The target is a BLUF domain-containing protein from Stenotrophomonas, possibly a single domain of a longer chain. The binding site is a largely hydrophobic face of its β-sheet, bordered by loops and a few charged side chains.

Target sequence: MNALVRNEAIVFVSATVAELSPQHLTRIMSDAARFNREAGVNGVTLFDGARFLSYLEGTTDNLSAAFLRASASTSHTELVILADGRIGPCRLPHWPMRCL

The starting design was an 83-residue minibinder: QSDIFKAVLYLLFPKYGKEFPDKEEIREFLGNDELADEFNEIEKEALKNNPGDEKKTKLEFFSRAIDLLIKRKKKKKKKKKKK

Backbone model:
């Protein structure tokens, strides 16, 4: 059952556009998870109260779609890509977007 | 950058980030003694500043770690421009 799959990952930081309630944060994460699940992308985010540190992984096309969606999201701004590239096997379990 | 990528993996994955290994394991994983020392110092300060408060300690650690990674990315850009 081995497939020749090229997985990539991207890590980036962004800032929230406004002070977030826990309910608002939950909605943001649910929307991201729904999109990523459909796109075939795994993700995890740390929120420090003002900024998100995010990691997404998937195949090139799937990752591009998910990152474009994240970049266009109005829930955050000032996005800074810290790193991207090939990763070999996927690192995350099937977490379409988990918030730590 | 490989060290930034490893640093993010260290922060996000339970295998590497849930409980600090000793300093030598951290240095070996990151492959960057300066970055490992900075992470260890941030952890020590966060624990000192928030005794008995695990949630606040984690938030301070994550916030300072993010600052460090952004600063490190900007520092590499400046070095390339100088040369």
């Amino acid at each position: 059952m081995n497939a020749l799959v090229r997985n990539e990952a991207i890590v980036f930081v962004s800032a929230t556009v406004a002070e977030l309630s826990p309910q608002h944060l939950t909605r943001i994460m649910s929307d991201a998870a729904r999109f990523n699940r459909e796109a075939g992308v795994n993700g995890v985010t740390l929120f420090d109260g003002a900024r998100f540190l995010s990691y997404l992984e998937g195949t090139t096309d799937n990752l591009s779609a998910a990152f474009l969606r994240a970049s266009a999201s109005t829930s955050h701004t000032e996005l800074v890509i810290l790193a991207d590239g090939r990763i070999g096997p996927c690192r995350l379990p099937h977490w379409p977007m988990r918030c730590l | 950058q490989s060290d930034i990528f490893k640093a993010v993996l260290y922060l996000l994955f339970p295998k590497y980030g849930k409980e600090f290994p000793d300093k030598e394991e951290i240095r070996e994983f990151l492959g960057n003694d300066e970055l490992a020392d900075e992470f260890n110092e941030i952890e020590k300060e966060a624990l000192k500043n928030n005794p008995g408060d695990e949630k606040k300690t984690k938030l301070e650690f994550f916030s300072r770690a993010i600052d460090l990674l952004i600063k490190r990315k900007k520092k590499k850009k400046k070095k390339k421009k100088k040369k």

The binder laid two helices across the sheet. Helix 1 covered the target's Val11, Val44 and Tyr55, while helix 4 ran past the target's Asp48, Arg51 and Leu82. A script chose the replacements, applying each round to the working design, the best one so far. All structures and binding outcomes here were computed, and none was measured.

## Round 1: Leu9 and Asp67

The binder received isoleucine in place of Leu9, which lay against the target's Tyr55, and alanine in place of Asp67, which formed a salt bridge with the target's Arg51.

The pair was predicted to diminish binding and was dropped. No reliable bound structure emerged. Alanine cannot form the salt bridge and isoleucine branches closer to the backbone than leucine, so either could have been responsible.

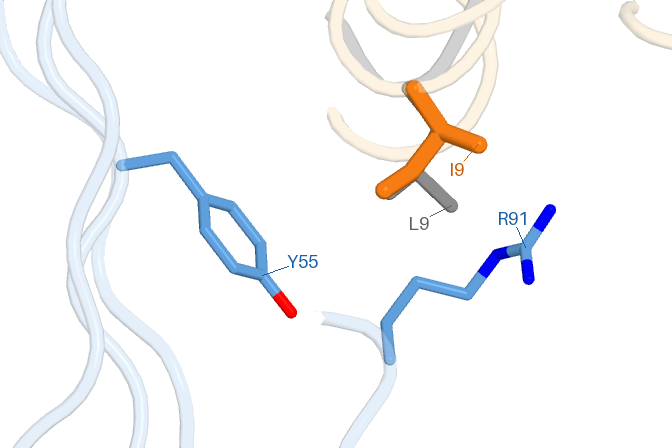
Isoleucine in place of Leu9, overlaid on the earlier pose near the target's Tyr55 and Arg91, with the old side chain gray, the new one orange and target residues blue. These views use one predicted model apiece and draw its polar contacts as dashes; the text counts only contacts that most of the models share.

## Round 2: Leu69

Next came alanine in place of Leu69, a helix 4 residue that rested on the target's Leu82.

This was predicted to diminish binding, and leucine stayed. The variant could not be placed on the target with confidence. A lone methyl group probably left hydrophobic space unfilled, at the interface or within the binder.

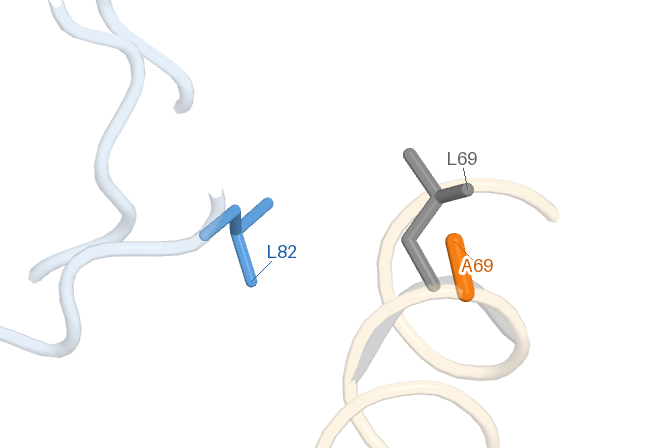
Alanine in place of Leu69, overlaid on the earlier pose beside the target's Leu82.

## Round 3: Phe5

Helix 1 received arginine in place of Phe5, whose ring sat among the target's Ala9, Val11, Tyr55, Ala83 and Ile87.

The replacement was predicted to diminish binding and was discarded. The bound arrangement became uncertain, plausibly because this nonpolar patch offered little to compensate for burying a charge.

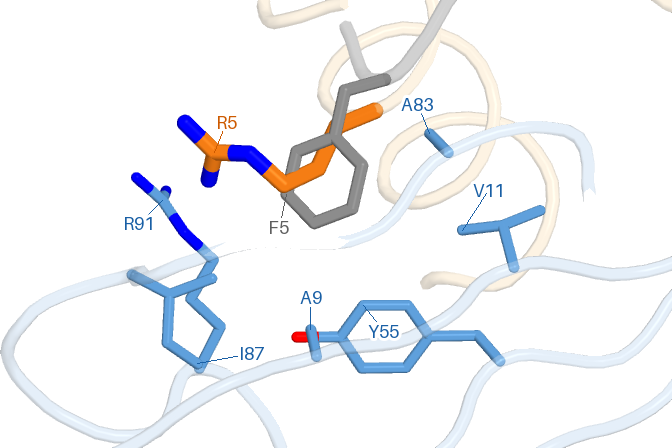
Arginine in place of Phe5, with the target's Ala9, Val11, Tyr55, Ala83, Ile87 and Arg91.

## Round 4: Leu12

This round put valine in place of Leu12, which touched the target's Val44, Leu46, Tyr55 and Leu100 from helix 1.

Valine was predicted to boost binding greatly, and the variant became the working design. Val12 kept the target's Val44 and Leu100, trading Leu46 and Tyr55 for Trp95. Nearby, the binder's Ile4, Val8 and Leu11 picked up the target's Val11, Tyr55 and Leu46, respectively, although the binder's Ile70 left the target's Val13. The shorter side chain probably let the whole helix settle more snugly onto the sheet.

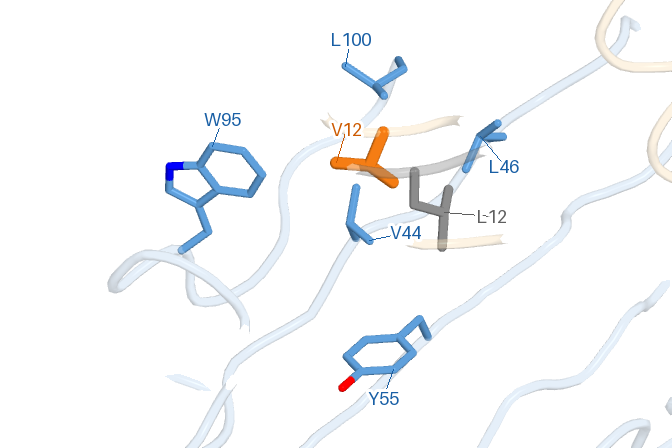
Valine in place of Leu12, with the target's Val44, Leu46, Tyr55, Trp95 and Leu100.

## Round 5: Gln1 and Leu9

The binder took serine in place of Gln1, which touched the target's Ala83, and methionine in place of Leu9, by then in contact with the target's Tyr55 and Arg91.

Together they were predicted to boost binding, and both were kept. Ser1 only grazed Ala83, while Met9 held its existing partners and reached the target's Leu92 too. The binder's Val8 and Phe62 lost touch with the target's Leu53 and Asp48, respectively. Methionine's flexible reach may have helped, but its effect could not be separated from serine's.

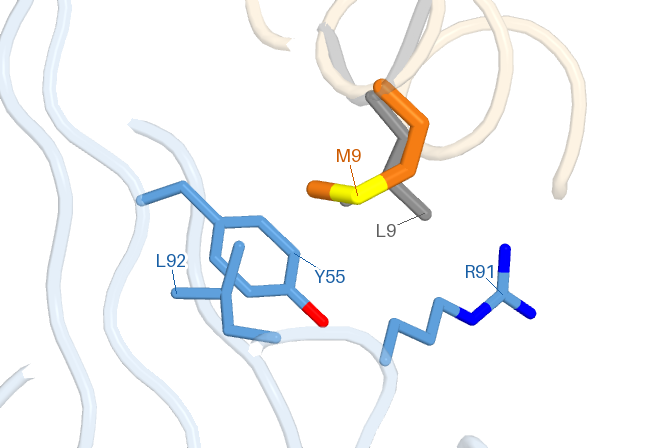
Methionine in place of Leu9, with the target's Tyr55, Arg91 and Leu92.

## Round 6: Phe13 and Asp67

Round 6 combined valine in place of Phe13, which lay on the target's Leu92, Pro93 and Trp95 just beyond helix 1, with tyrosine in place of Asp67, the partner of the target's Arg51.

The combination was predicted to diminish binding sharply and was set aside. It yielded no trustworthy pose. An aromatic contact and a charge pair had been removed at once, and either loss may have mattered.

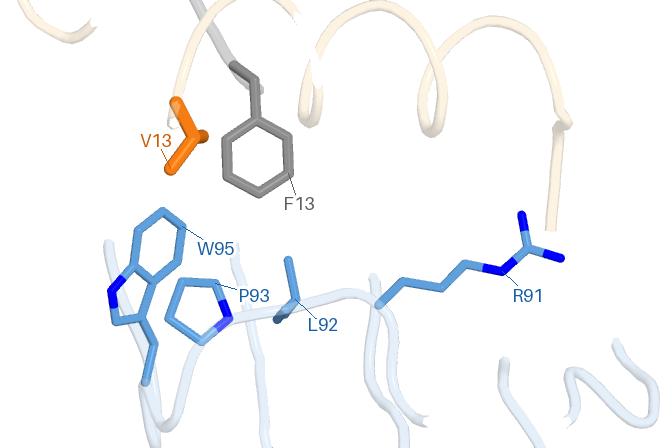
Valine in place of Phe13, overlaid on the earlier pose near the target's Arg91, Leu92, Pro93 and Trp95.

## Round 7: Leu69

Helix 4 received glutamate in place of Leu69, which now only brushed the target's Leu53 and Leu82.

Glutamate was predicted to diminish binding severely, so leucine remained. No dependable complex was modelled. Such light contacts hardly explained so large an effect; the leucine may have supported the binder's own packing, in surroundings too nonpolar for a charge.

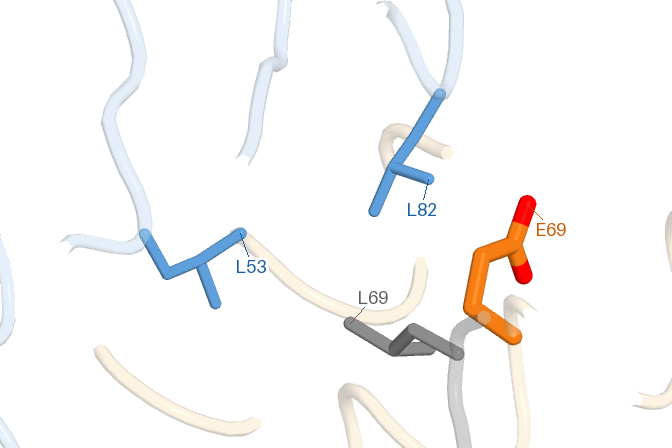
Glutamate in place of Leu69, overlaid on the earlier pose near the target's Leu53 and Leu82.

## Round 8: Val12

Here the replacement was isoleucine in place of Val12, which nestled against the target's Val44, Trp95 and Leu100.

The extra carbon was predicted to diminish binding, and valine stayed. Ile12 kept Val44 and Leu100, but both it and the binder's Phe13 lost the target's Trp95. With leucine and isoleucine both trailing valine, the spot appeared to have room only for a small side chain.

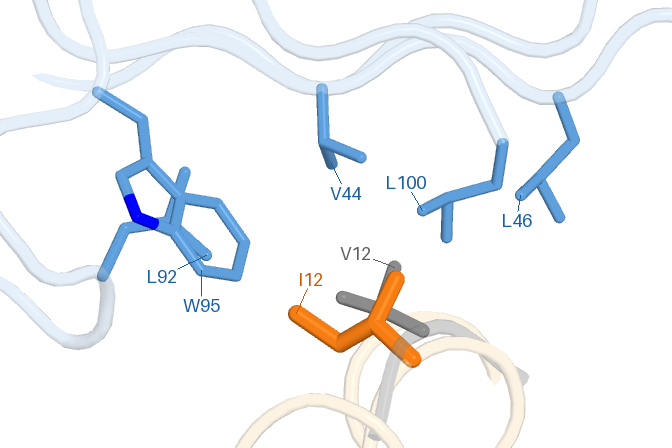
Isoleucine in place of Val12, with the target's Val44, Leu46, Leu92, Trp95 and Leu100.

## Round 9: Phe13 and Asp67

The binder was given proline in place of Phe13, which covered the target's Leu92, Pro93 and Trp95, and asparagine in place of Asp67, which paired with the target's Arg51.

These were predicted to diminish binding, and neither was kept. Pro13 gave up that loop and touched the target's Leu100 instead. Asn67 made a neutral hydrogen bond to Arg51, and the binder's Phe62 regained the target's Asp48. The lost ring, the lost charge or both could have accounted for the result.

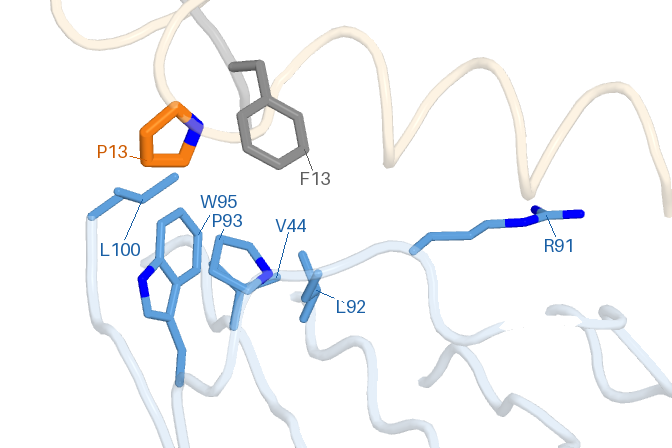
Proline in place of Phe13, with the target's Val44, Arg91, Leu92, Pro93, Trp95 and Leu100.

## Round 10: Leu59

This round tried isoleucine in place of Leu59, a helix 4 residue leaning on the target's Asp48.

Binding was predicted to stay about the same, and leucine was retained. Ile59 made the same contact, suggesting little sensitivity to branching here.

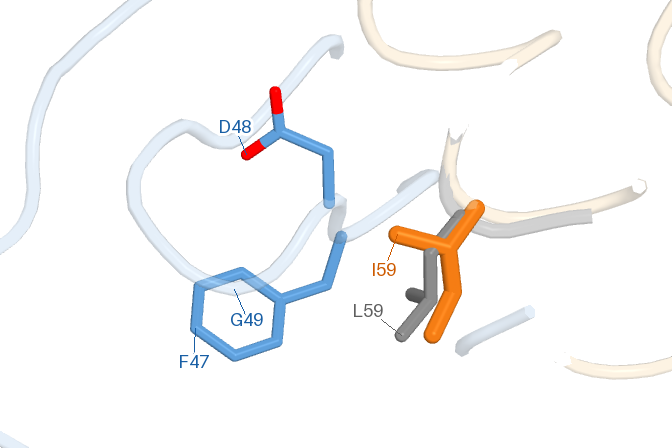
Isoleucine in place of Leu59, with the target's Phe47, Asp48 and Gly49.

## Round 11: Ser2, Asn40 and Lys73

Three replacements came together: glutamate in place of Ser2, phenylalanine in place of Asn40 and alanine in place of Lys73. The serine and asparagine had no lasting contact with the target, while the lysine lay against the target's Ile81 and Leu82.

The set was predicted to boost binding, and all three entered the working design. Glu2 formed a salt bridge with the target's Arg91, Phe40 stayed clear of the interface, and Ala73 kept Leu82. The binder's Ser1 also gained a hydrogen bond to the backbone of the target's Asp84, and the binder's Ile70 reached Leu82. The new charge pair was a plausible contributor, though no replacement was tested alone.

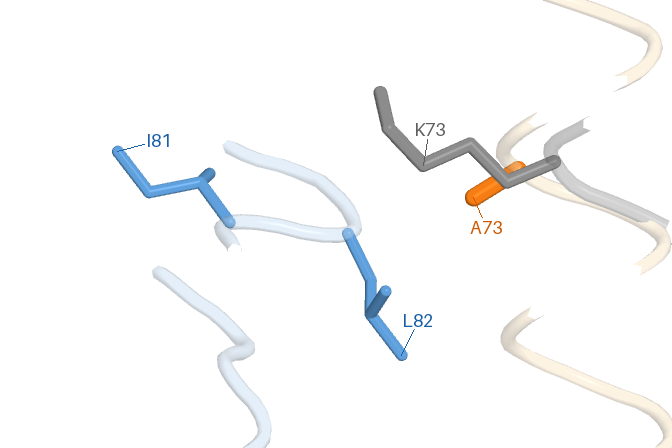
Alanine in place of Lys73, with the target's Ile81 and Leu82.

## Round 12: Phe62

Helix 4 took leucine in place of Phe62, whose ring met the target's Leu46 and Leu100.

The predicted effect on binding was negligible, so phenylalanine stayed. Leu62 kept Leu46 and exchanged Leu100 for the target's Phe47 and Asp48. The binder's Val12 gained the target's Leu46, while the binder's Ile70 lost the target's Leu82. These shifts seemed to balance out.

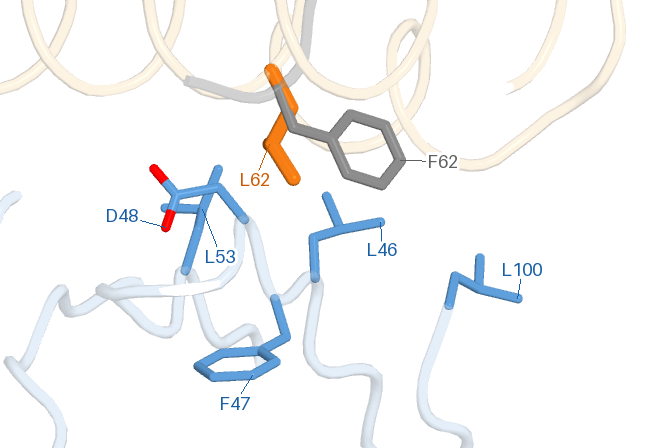
Leucine in place of Phe62, with the target's Leu46, Phe47, Asp48, Leu53 and Leu100.

## Round 13: Ala73

Next was glutamate in place of Ala73, which sat against the target's Leu82.

The change was predicted to diminish binding and was not adopted. Glu73 still touched Leu82, but the binder's Ile4 and Ile70 no longer did. The binder's Leu11 also left the target's Leu46, while the binder's Phe5 gained the target's Arg91. A larger, charged side chain may have disturbed the hydrophobic cluster around Leu82.

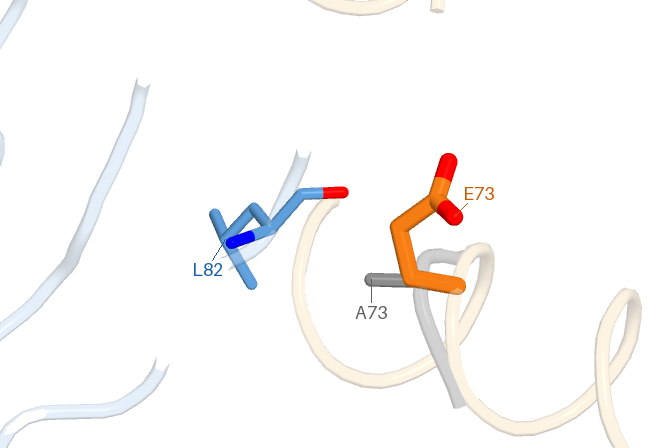
Glutamate in place of Ala73, beside the target's Leu82.

## Round 14: Leu59

Isoleucine in place of Leu59 came up again, now in the updated working design, where the leucine still touched the target's Asp48.

Once more, binding was predicted to be essentially unchanged, and leucine stayed. The contact with Asp48 persisted, so the two isomers looked interchangeable.

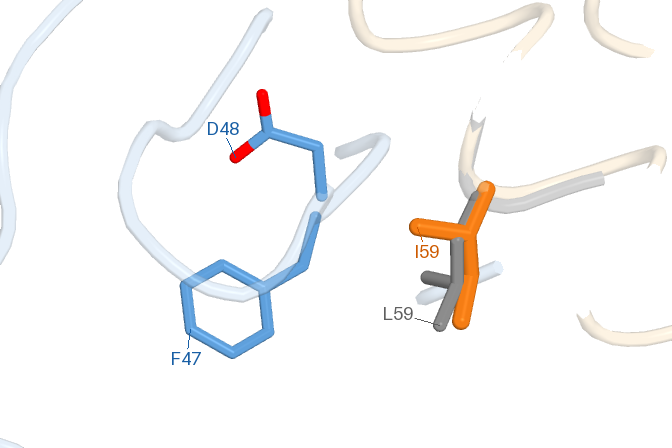
Isoleucine in place of Leu59, with the target's Phe47 and Asp48.

## Round 15: Lys6, Lys81 and Lys83

The binder received arginine in place of Lys6, alanine in place of Lys81 and glutamine in place of Lys83. Lys6 skimmed the target's Arg91, and the two tail lysines made no consistent contact with the target.

The predictions showed little change in binding, and none was carried forward. Arg6 likewise skimmed Arg91, the tail positions stayed free, and the binder's Phe5 lost the target's Tyr55. All three positions were probably too peripheral to matter much.

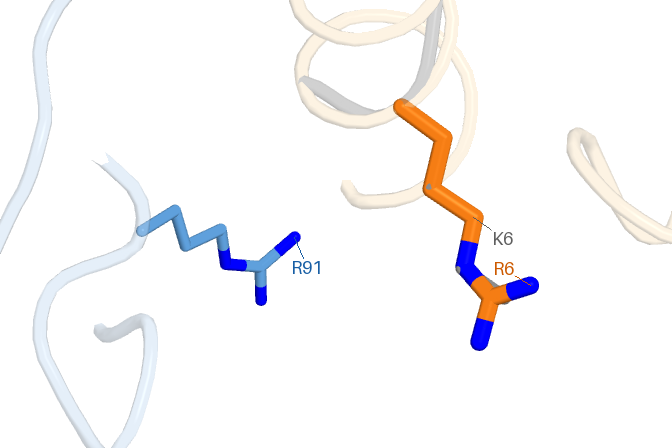
Arginine in place of Lys6, near the target's Arg91.

## Round 16: Ser1, Ser63 and Leu69

This round put proline in place of Ser1, glutamate in place of Ser63 and glycine in place of Leu69. Ser1 hydrogen-bonded to the backbone of the target's Asp84. Ser63 sat against the target's Asp48 and hydrogen-bonded to it, with a backbone hydrogen bond to the target's Arg51 as well. Leu69 lightly touched the target's Leu53 and Leu82.

The trio was predicted to diminish binding steeply and was dropped. No convincing pose was found. Proline lacks serine's hydroxyl, glutamate could repel Asp48, and glycine removes packing and destabilizes helices, so each was a possible cause.

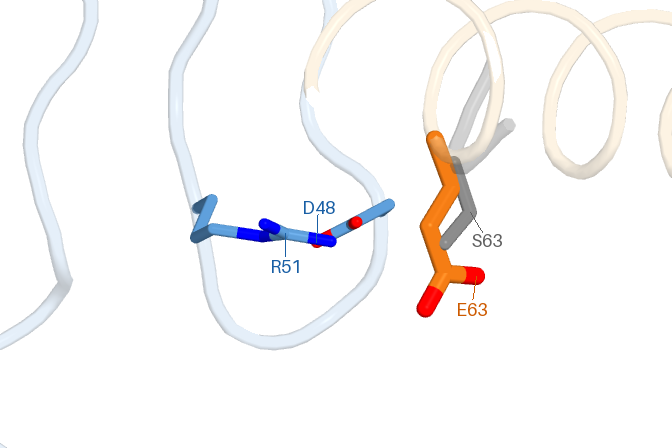
Glutamate in place of Ser63, with the target's Asp48 and Arg51.

## Round 17: Phe62 and Ile70

Leucine in place of Phe62 returned, joined by glutamate in place of Ile70. The phenylalanine touched the target's Leu46 and Leu100, and the isoleucine the target's Val13 and Leu82.

Binding was predicted to hold roughly steady, leaving the working design as it was. Leu62 repeated its round 12 contacts. Glu70 kept Val13 and swapped Leu82 for a salt bridge with the target's Arg51, while the binder's Met9 lost the target's Arg91. Since Leu62 alone had been neutral, the new charge pair apparently just offset the lost packing.

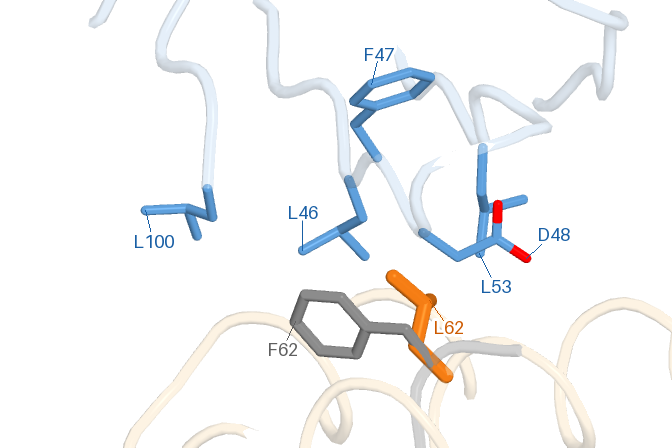
Leucine in place of Phe62, with the target's Leu46, Phe47, Asp48, Leu53 and Leu100.

## Round 18: Asn32

A binder loop received aspartate in place of Asn32, which had no persistent contact with the target.

No appreciable change in binding was predicted, and asparagine remained. Asp32 also stayed off the interface, presumably too far away for its charge to count.

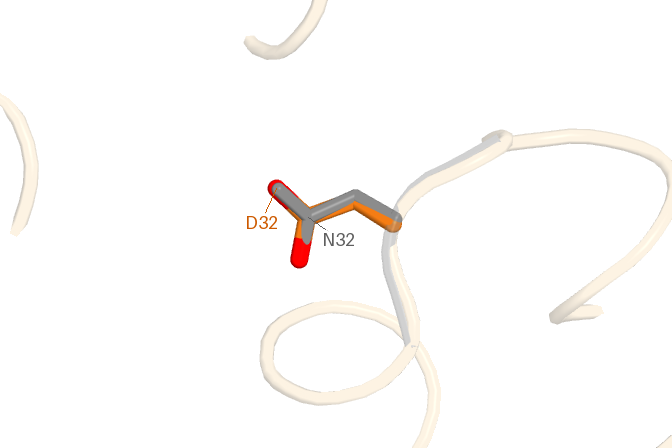
Aspartate in place of Asn32, with no target residue close enough to be drawn.

## Round 19: Lys6 and Leu69

The binder took arginine in place of Lys6, which grazed the target's Arg91, and glutamine in place of Leu69, which grazed the target's Leu53 and Leu82.

The pair was predicted to diminish binding markedly and was discarded. Arg6 now brought its positive charge close to Arg91, and Gln69 retained only a faint contact with Leu82. Arg6 had been tolerated in round 15, whereas every variant lacking Leu69 had fared worse, so glutamine was the likelier cause, though repulsion may have contributed.

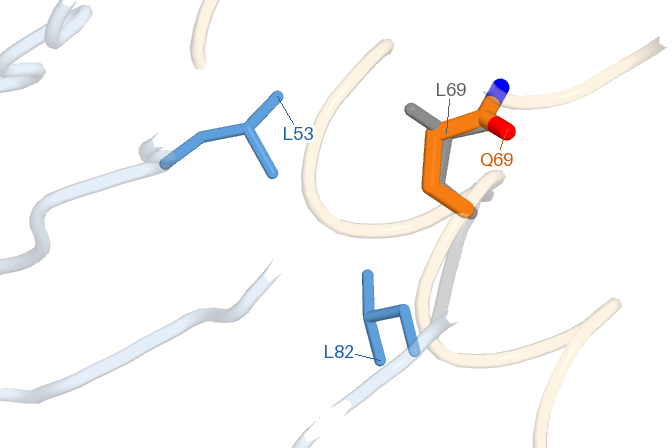
Glutamine in place of Leu69, with the target's Leu53 and Leu82.

## What the target wants

The best design was the one from round 11, which was predicted to bind far better than the start, with a confidently modelled interface. Its new residues were Ser1, Glu2, Met9, Val12, Phe40 and Ala73.

Final sequence: SEDIFKAVMYLVFPKYGKEFPDKEEIREFLGNDELADEFFEIEKEALKNNPGDEKKTKLEFFSRAIDLLIKRAKKKKKKKKKK

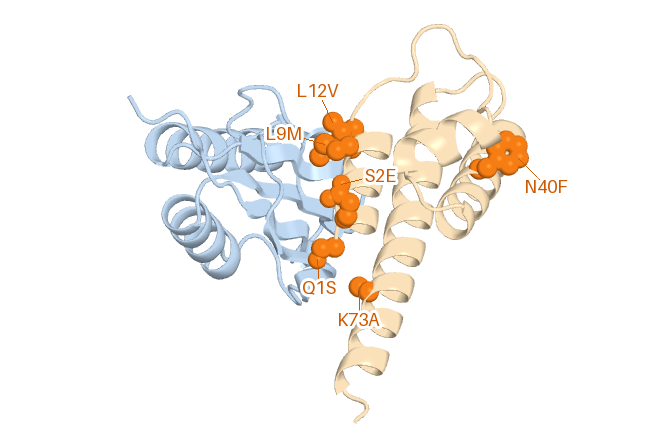
The whole final complex, with the target pale blue, the binder pale orange and the side chains that differ from the start as orange spheres.

The predictions favored closely fitting hydrophobic side chains along helix 1. The binder's Phe5 covered the patch around the target's Val11, Tyr55 and Ile87, and a small valine at position 12, the only single replacement to bring a gain, suited the space by the target's Val44, Trp95 and Leu100. The binder's Met9 and Phe13 extended this surface onto the loop around the target's Leu92, though neither was tested alone.

On helix 4, the predictions favored leucine at position 69 despite its slight contact, and alanine over glutamate at 73. The binder's Ile66, never varied, lay on the target's Val13 and Leu53. Position 59 accepted leucine or isoleucine, 62 phenylalanine or leucine, and 70 isoleucine or, alongside Leu62, glutamate.

At the rim, the favored design matched the target's charges: the binder's Glu2 with the target's Arg91, Asp67 with the target's Arg51, and a small hydrogen-bonding Ser63 with the target's Asp48. The evidence for these came only from combined replacements.

The predictions argued against arginine at binder position 5, larger side chains at 12, small or polar ones at 69, and glutamate at 73. Replacements in the binder's tail and its distant loop offered no predicted gain.